A binder for this site on acyloxyacyl hydrolase from Rhodobacterales has to cover a broad, largely nonpolar face of β-strands while also accommodating the polar and charged side chains around it. Covering nonpolar surface is generally favorable, but any polar group shut away from water needs a new partner.

All structures and binding effects described here are computed predictions, not measurements.

Target sequence: MADGTFAVAMLLLGLTDMSMNHCGTANGCLGKTDAEPRVMISAGQVLERRASAMNEIYFRYDLPYKRGPFGEAVGLSVAENGETWVGFGHTYTVNFGMTPFYGQLHAMPGLYFDNGGFDLGGPLEFRSGVELGWEARNGWRMALSYDHRSNAGIYDDNPGMETVALRVSFPTR

Starting minibinder, 73 residues: DEDEEEEKEEELSFLAILLKQFKKVVKSLEKKSKKGSKLSKIAAKILKSAFVKFVKSMPPDERKDFIDLLSKL

Structure prediction before any mutation:
Amino acid sequence: MADGTFAVAMLLLGLTDMSMNHCGTANGCLGKTDAEPRVMISAGQVLERRASAMNEIYFRYDLPYKRGPFGEAVGLSVAENGETWVGFGHTYTVNFGMTPFYGQLHAMPGLYFDNGGFDLGGPLEFRSGVELGWEARNGWRMALSYDHRSNAGIYDDNPGMETVALRVSFPTR
Amino acid sequence: DEDEEEEKEEELSFLAILLKQFKKVVKSLEKKSKKGSKLSKIAAKILKSAFVKFVKSMPPDERKDFIDLLSKL
Repeated sequence: MADGTFAVAMLLLGLTDMSMNHCGTANGCLGKTDAEPRVMISAGQVLERRASAMNEIYFRYDLPYKRGPFGEAVGLSVAENGETWVGFGHTYTVNFGMTPFYGQLHAMPGLYFDNGGFDLGGPLEFRSGVELGWEARNGWRMALSYDHRSNAGIYDDNPGMETVALRVSFPTR
Repeated sequence: DEDEEEEKEEELSFLAILLKQFKKVVKSLEKKSKKGSKLSKIAAKILKSAFVKFVKSMPPDERKDFIDLLSKL
């Protein structure tokens, strides 16, 4: 099971960046700096046993600061069957040279409310994944994303949940 | 310059993929909305409104390239 693959990737890449570019500065490894706040809207399909089961809308706010190389965000998602997830966590963004392309990893702990929908074994759910996208000169982004929700083995049952989505985001400033 | 031309072609190719997926997602949401899904109706409305604002906010030269690409899809 690749349950923590994107979270591990985020840690490996982010901690390397932190070591190279942040730990030696006056602000330290996780120094707080300004960042562009963003609203993200994601529309996608929740996959159940690798088949499309339902649509999901997911909103995320990217907070106006970073800690070292890591951004921070809050998110709220609702699926067609009433399932709801709310969470807070971190992002790691890589811009691909001087091109408008970017990649972003995220790892976000949160609370899942099944509301009569899919039972994930308990309310604590971690949402982690990747997006690959394009950023226009006006700061708007479009991306394709894949993420995985898991309780990370905290409960006896860990069925997991996959979501593939289109994301649109924009600066709020 | 060949390197600049190649990079622009790759940018337009990936953007075309994103736009095709955007159209596909909106179409899927509209189809489910006709079947009674309130969430799909809201999602389609929000995405289409955001896309219009996105296009309107583009610098004119970027918007021209973007619209030219859309006409090919």

The binder lays helices 1 and 2 across the strands, and helix 3 reaches the target loop that carries R137. Each candidate is made from, and compared with, the working design, meaning the best design so far.

## Candidate 1

Computed for L29M/F54M: much tighter binding to the target. Binder L29 touches only target N55, whereas the longer M29 also reaches A43 and G44. M54 gives up the phenylalanine's contacts with target W134 and A136, keeps W140, and adds M142 and a backbone hydrogen bond to N138. Binder F66 now meets target W134. Flexible methionines may fit this surface better, though neither can be credited alone. Both mutations carry forward.

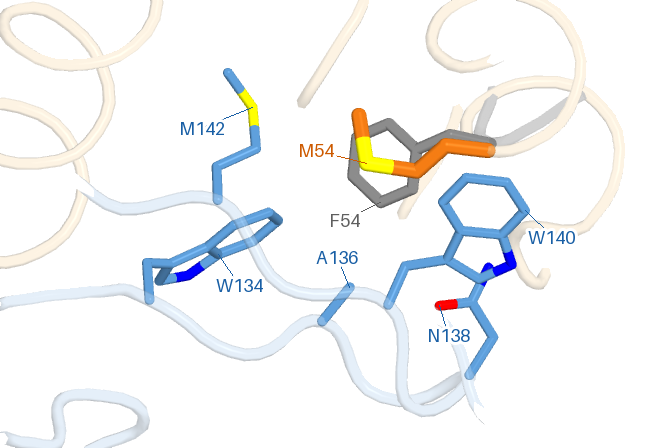
F54M, with the old side chain in gray, the new one in orange, and target W134, A136, N138, W140 and M142 in blue. Dashes in these pictures mark polar contacts in a single prediction; the text goes by what most predictions agree on, which may be fewer bonds.

## Candidate 2

L39A/S40D/A50S likely disfavors complex formation strongly. The variant cannot be placed reliably, so only the old contacts offer clues. Binder L39 covers target E56, I57 and V78 through E80, while S40 hydrogen-bonds to target N55 and E80. Alanine would remove much of that cover, and aspartate might repel E80. The working design stays.

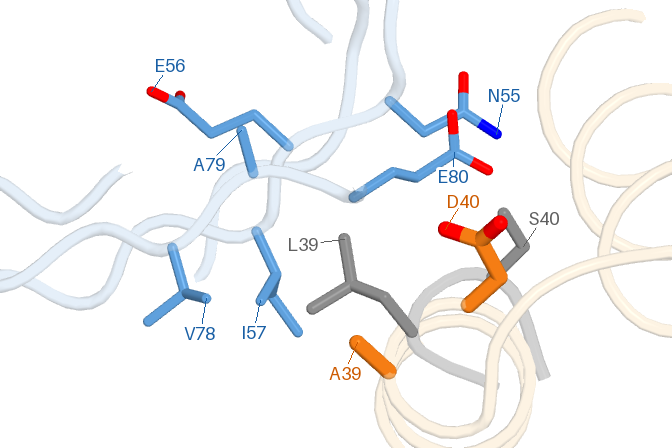
L39A and S40D laid onto the earlier pose, near target N55, I57, V78 and E80.

## Candidate 3

With M29Q/L39V/L73A, the binder's predicted hold on the target loosens greatly. Q29 hydrogen-bonds to target N55 but leaves A43 and G44, and V39 retains only target I57 and E80. Binder position 73 has no lasting contact either way. Thinner packing at this end may be responsible, though the mutations cannot be separated here. The set is dropped.

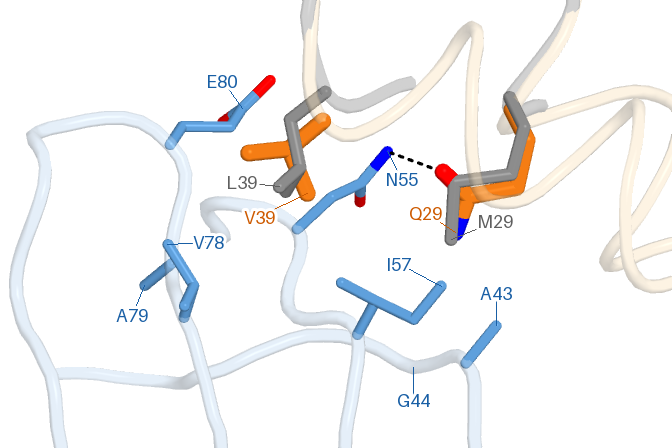
L39V and M29Q beside target A43, G44, N55, I57 and E80.

## Candidate 4

The F14L/E62L variant, modelled in complex with the target, is seemingly a weaker binder, and it sits differently. F14 lies against target F101, L132 and G133, but L14 ends up at M142 and V168. L62 touches target W140, giving up the glutamate's salt bridge and hydrogen bond to R137. The lost ring and charge may both help position the binder. Neither mutation is kept.

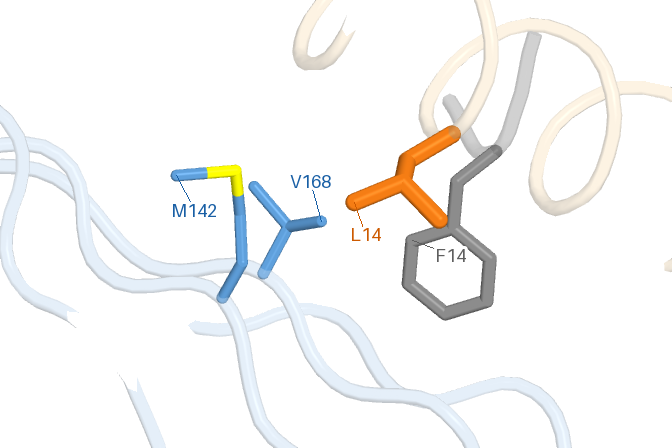
F14L with target M142 and V168, the old binder laid onto the new pose.

## Candidate 5

Computed for L39V/P59E: tighter binding to the target. V39 here preserves all of the leucine's contacts, so valine alone is an unlikely explanation for candidate 3. In a binder loop, P59 only grazes target R137, whereas E59 forms a salt bridge with it. Binder I46 also gains target F59. Either the charge pairing or the adjusted packing could help, and both mutations enter the working design.

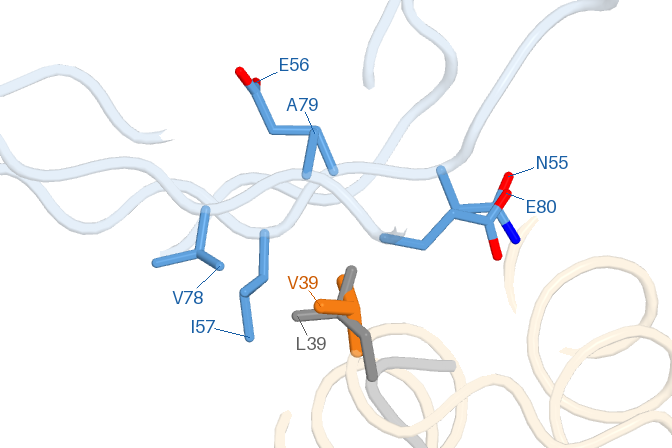
L39V among target N55, E56, I57, V78, A79 and E80.

## Candidate 6

L18K/I42V likely disfavors complex formation by a wide margin. Binder L18 nestles among target W134, M142, A143 and L144, of which lysine keeps only L144, and binder F14 and L15 lose contacts too. Position 42 merely brushes target I57 in both forms. The likelier cause is the charge placed in a nonpolar patch. The pair is discarded.

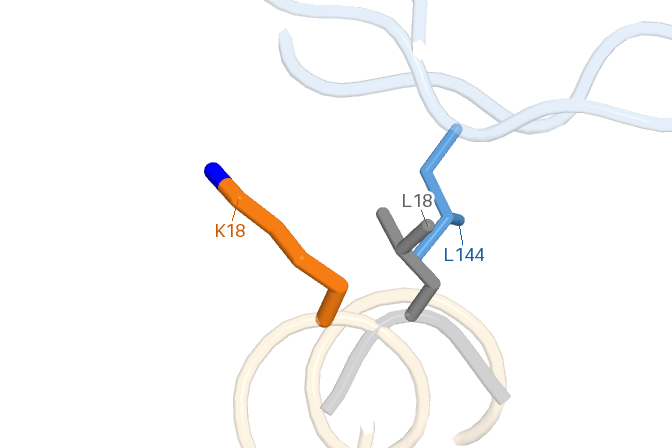
L18K beside target L144, the old binder laid onto the new pose.

## Candidate 7

With L15I/L18Q/Q21M, the modelled grip on the target loosens sharply. I15 and M21 keep their respective target partners, W134 and L144. Q18 hydrogen-bonds to target W134 and the L132 backbone but packs less widely than leucine, and binder E59 loses its salt bridge. The new hydrogen bonds may not repay the cost of burying an amide. The working design stands.

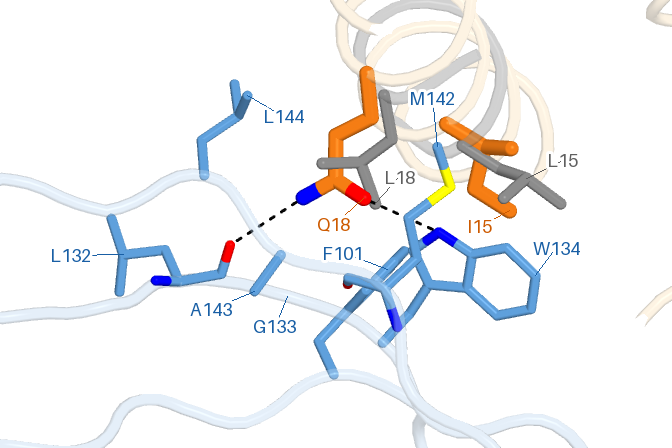
L18Q and L15I facing target L132, W134, M142 and L144.

## Candidate 8

Modelled with the target, the F14R/L19Y variant appears to bind more weakly. R14 still touches target F101 but loses L132 and G133, and Y19 scarcely reaches target M142, on which leucine rests. Binder E62 also loses its salt bridge to target R137. Both new side chains are more polar and plausibly fit this surface less snugly. Neither is adopted.

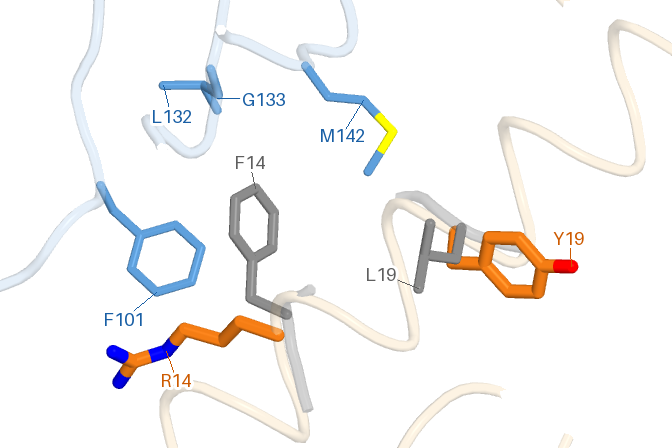
F14R and L19Y with target F101, L132, G133 and M142.

## Candidate 9

Computed for E10P/V25T/K32S: tighter binding. T25, similar in shape to valine, stays against target A43 and L166. S32 trades the lysine's salt bridge with target E80 for a hydrogen bond to N55, while binder position 10 makes no steady contact before or after. The short polar side chain at 32 may suit this edge, but the contacts do not clearly explain the gain. All three mutations carry forward.

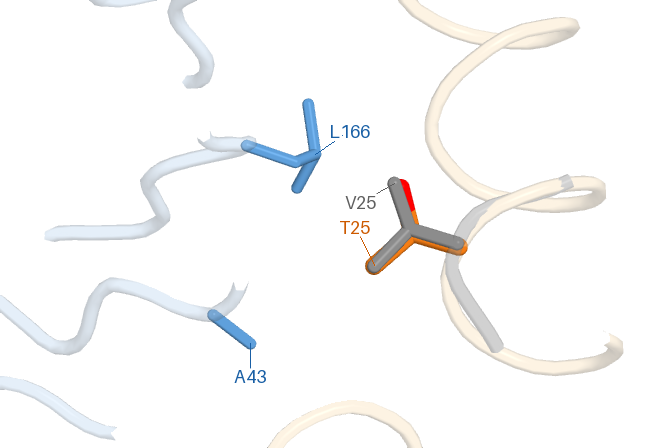
V25T next to target A43 and L166.

## Candidate 10

Q21E/S57T likely leaves complex formation essentially unaffected. E21 lies against target L144 as glutamine does, and T57 preserves the serine's hydrogen bonding to target N138. Similar shapes with the same partners probably account for the even result. The working design is retained.

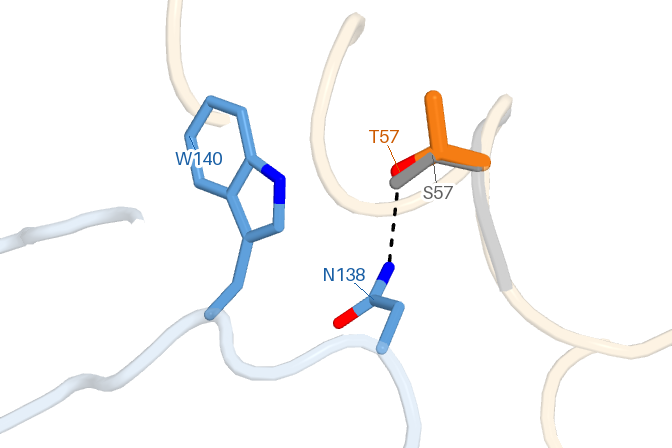
S57T near target N138 and W140.

## Candidate 11

With E11M/S37Q, the binder's hold is predicted to loosen. M11 still touches target F101, but Q37 loses the serine's hydrogen bond to target E80. New hydrogen bonds form nearby, while binder L18 and T25 shed some packing. Glutamine may be too long to engage E80 from this loop, although its effect is not isolated. Both mutations are set aside.

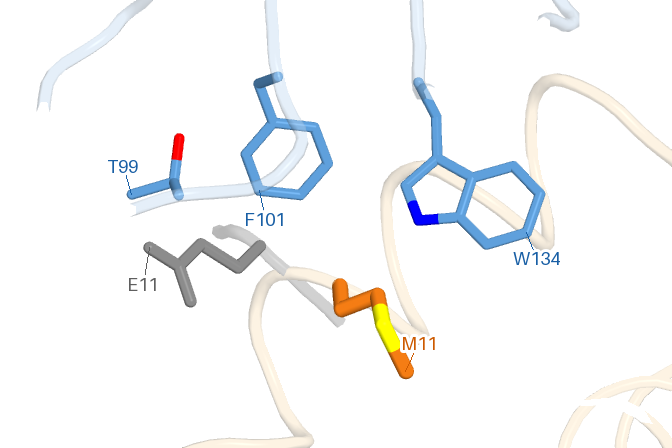
E11M with target T99, F101 and W134.

## Candidate 12

The L15V/K34A variant, modelled in the complex, seems little different as a binder. V15 maintains contact with target W134, and binder position 34 has no stable partner in either form. Binder L18 slips off target G133 and W134 while binder E11 gains W134, which may compensate. The working design does not change.

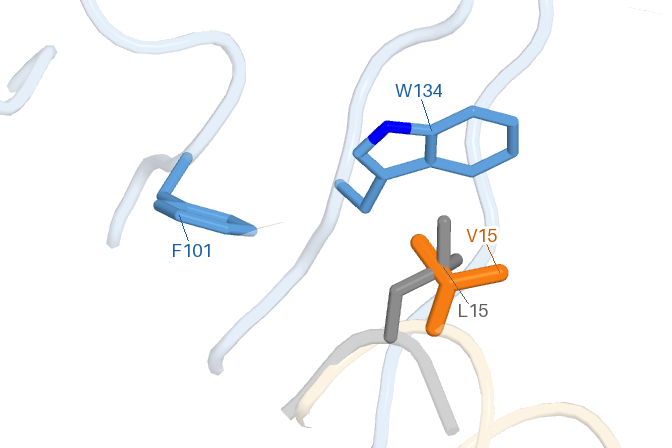
L15V beside target F101 and W134.

## Candidate 13

Computed for V26I/S28I: roughly unaltered binding. Binder position 26 stays out of the interface. I28 reaches target Q45, which serine does not, but a nonpolar contact with a polar residue at the margin presumably offers little. Neither mutation is taken forward.

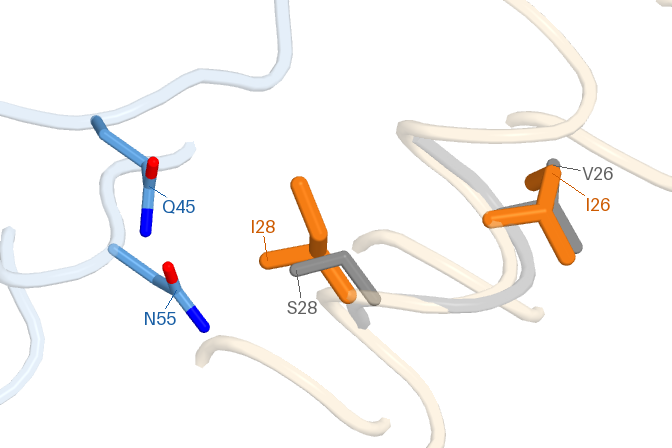
S28I and V26I with target Q45 and N55.

## Candidate 14

S28I/K53N likely makes little difference to complex formation. I28 again meets target Q45, and N53 rests on target W140 as lysine does, while binder M54 loses its backbone hydrogen bond to target N138. The W140 contact apparently does not require a positive charge at 53. The working design stays as it is.

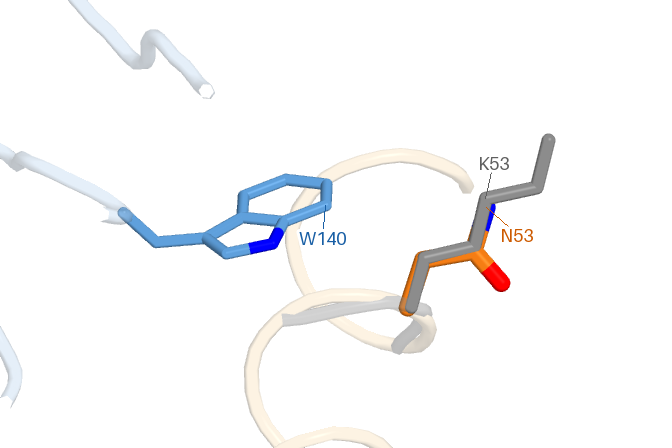
K53N against target W140.

## Candidate 15

With L15V/K27R/I42L, the expected hold on the target is about the same. V15 again keeps target W134, and binder position 27 has no steady contact. L42 sits more fully on target I57 than isoleucine does, to no evident benefit. These conservative mutations seem tolerated but are not kept.

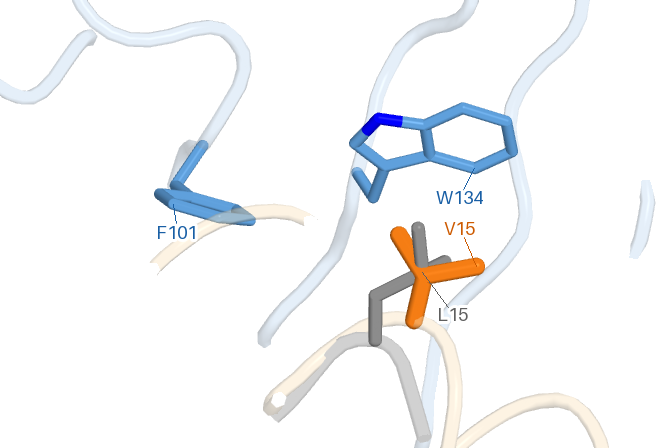
L15V in this candidate, with target F101 and W134.

## Candidate 16

In the modelled complex, S57T/E59P is seemingly neither a stronger nor a weaker binder. T57 again hydrogen-bonds to target N138. In the current working design E59 only skims target R137, as does the restored proline, suggesting that the salt bridge seen in candidate 5 is dispensable. The working design keeps S57 and E59.

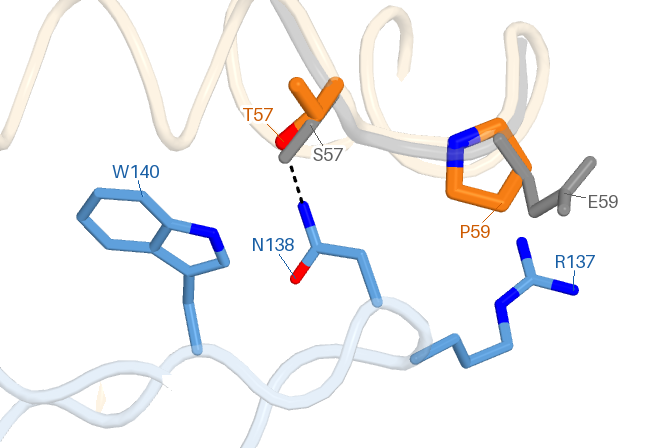
S57T and E59P near target R137, N138 and W140.

## Candidate 17

Computed for M29L/S57G: much the same binding. L29 withdraws from target A43 and G44 but keeps N55. G57 retains the backbone hydrogen bond to target N138 while losing the side-chain one. Methionine at 29 thus looks unnecessary here, which hints, without isolating it, that F54M matters more in candidate 1. Neither mutation is adopted.

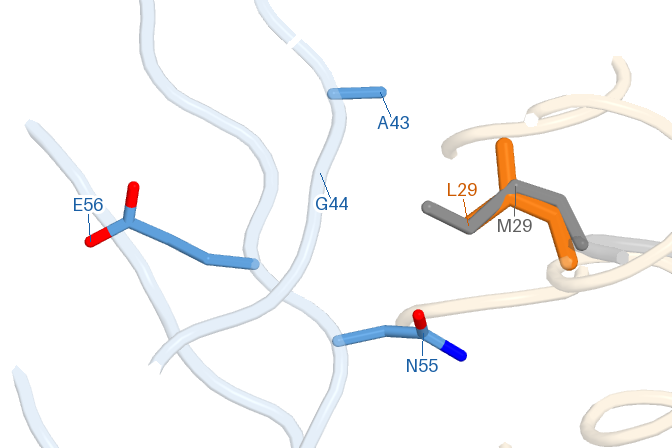
M29L with target A43, G44, N55 and E56.

## Candidate 18

A50L/M54E/E62D likely disfavors complex formation severely. No dependable bound arrangement emerges. In the working design, A50 and M54 lie against target W140, M54 also meets M142, and E62 engages target A136 and R137. Leucine might crowd the tryptophan, glutamate would put charge on nonpolar surface, and aspartate may fall short of R137. The set is rejected.

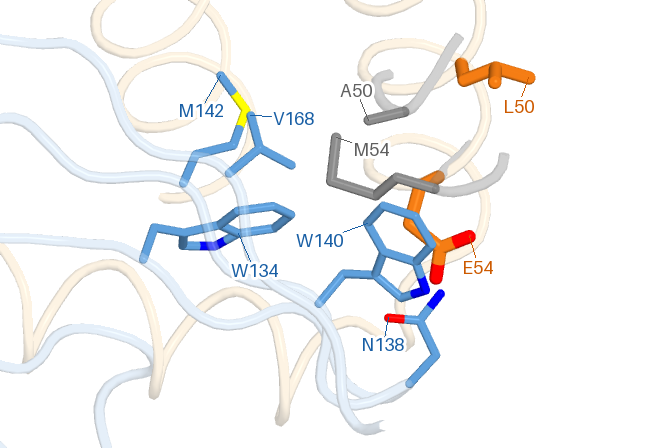
M54E and A50L laid onto the earlier pose, near target W134, N138, W140, M142 and V168.

## The resulting design

The best design overall is candidate 9, which carries E10P/V25T/L29M/K32S/L39V/F54M/P59E and is predicted to bind much more tightly than the starting design.

Final sequence: DEDEEEEKEPELSFLAILLKQFKKTVKSMEKSSKKGSKVSKIAAKILKSAFVKMVKSMEPDERKDFIDLLSKL

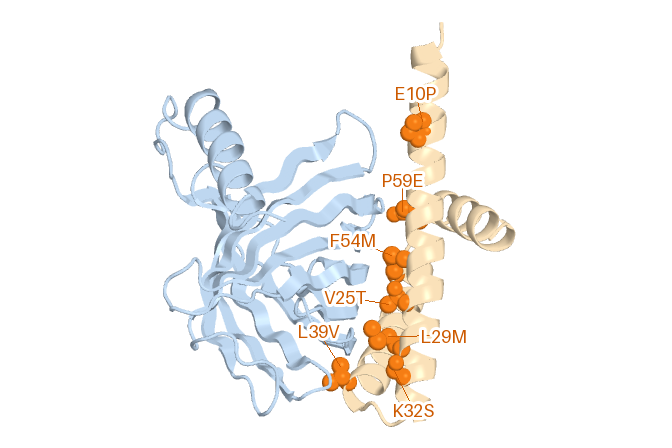
The whole final complex, with the target in pale blue, the binder in pale orange, and side chains that differ from the start as orange spheres.

## What this target wants

The predictions favor a nonpolar core on binder helix 1: F14 against target F101, L132 and G133, L18 among target W134, M142 and L144, and L19 and F22 over target M142. On helix 2 they favor a small residue at 50 and a flexible methionine at 54 by target W140, with valine or leucine at 39 over target I57.

At the edges, they favor serines at binder 32, 37 and 40 for hydrogen bonds to target N55 and E80, and glutamate at 62 beside target R137. Binder positions 15, 28, 53, 57 and 59 tolerate some variation, and 29 takes leucine or methionine. Extra peripheral contacts bring little predicted gain.

The clearest thing to avoid is a polar or charged side chain at binder position 18. Predicted binding also falls in candidates that replace F14 or E62, lengthen S37, shrink 39 to alanine, or put an acid at 40 or 54. Because every candidate combines mutations, these preferences for individual positions remain inferences.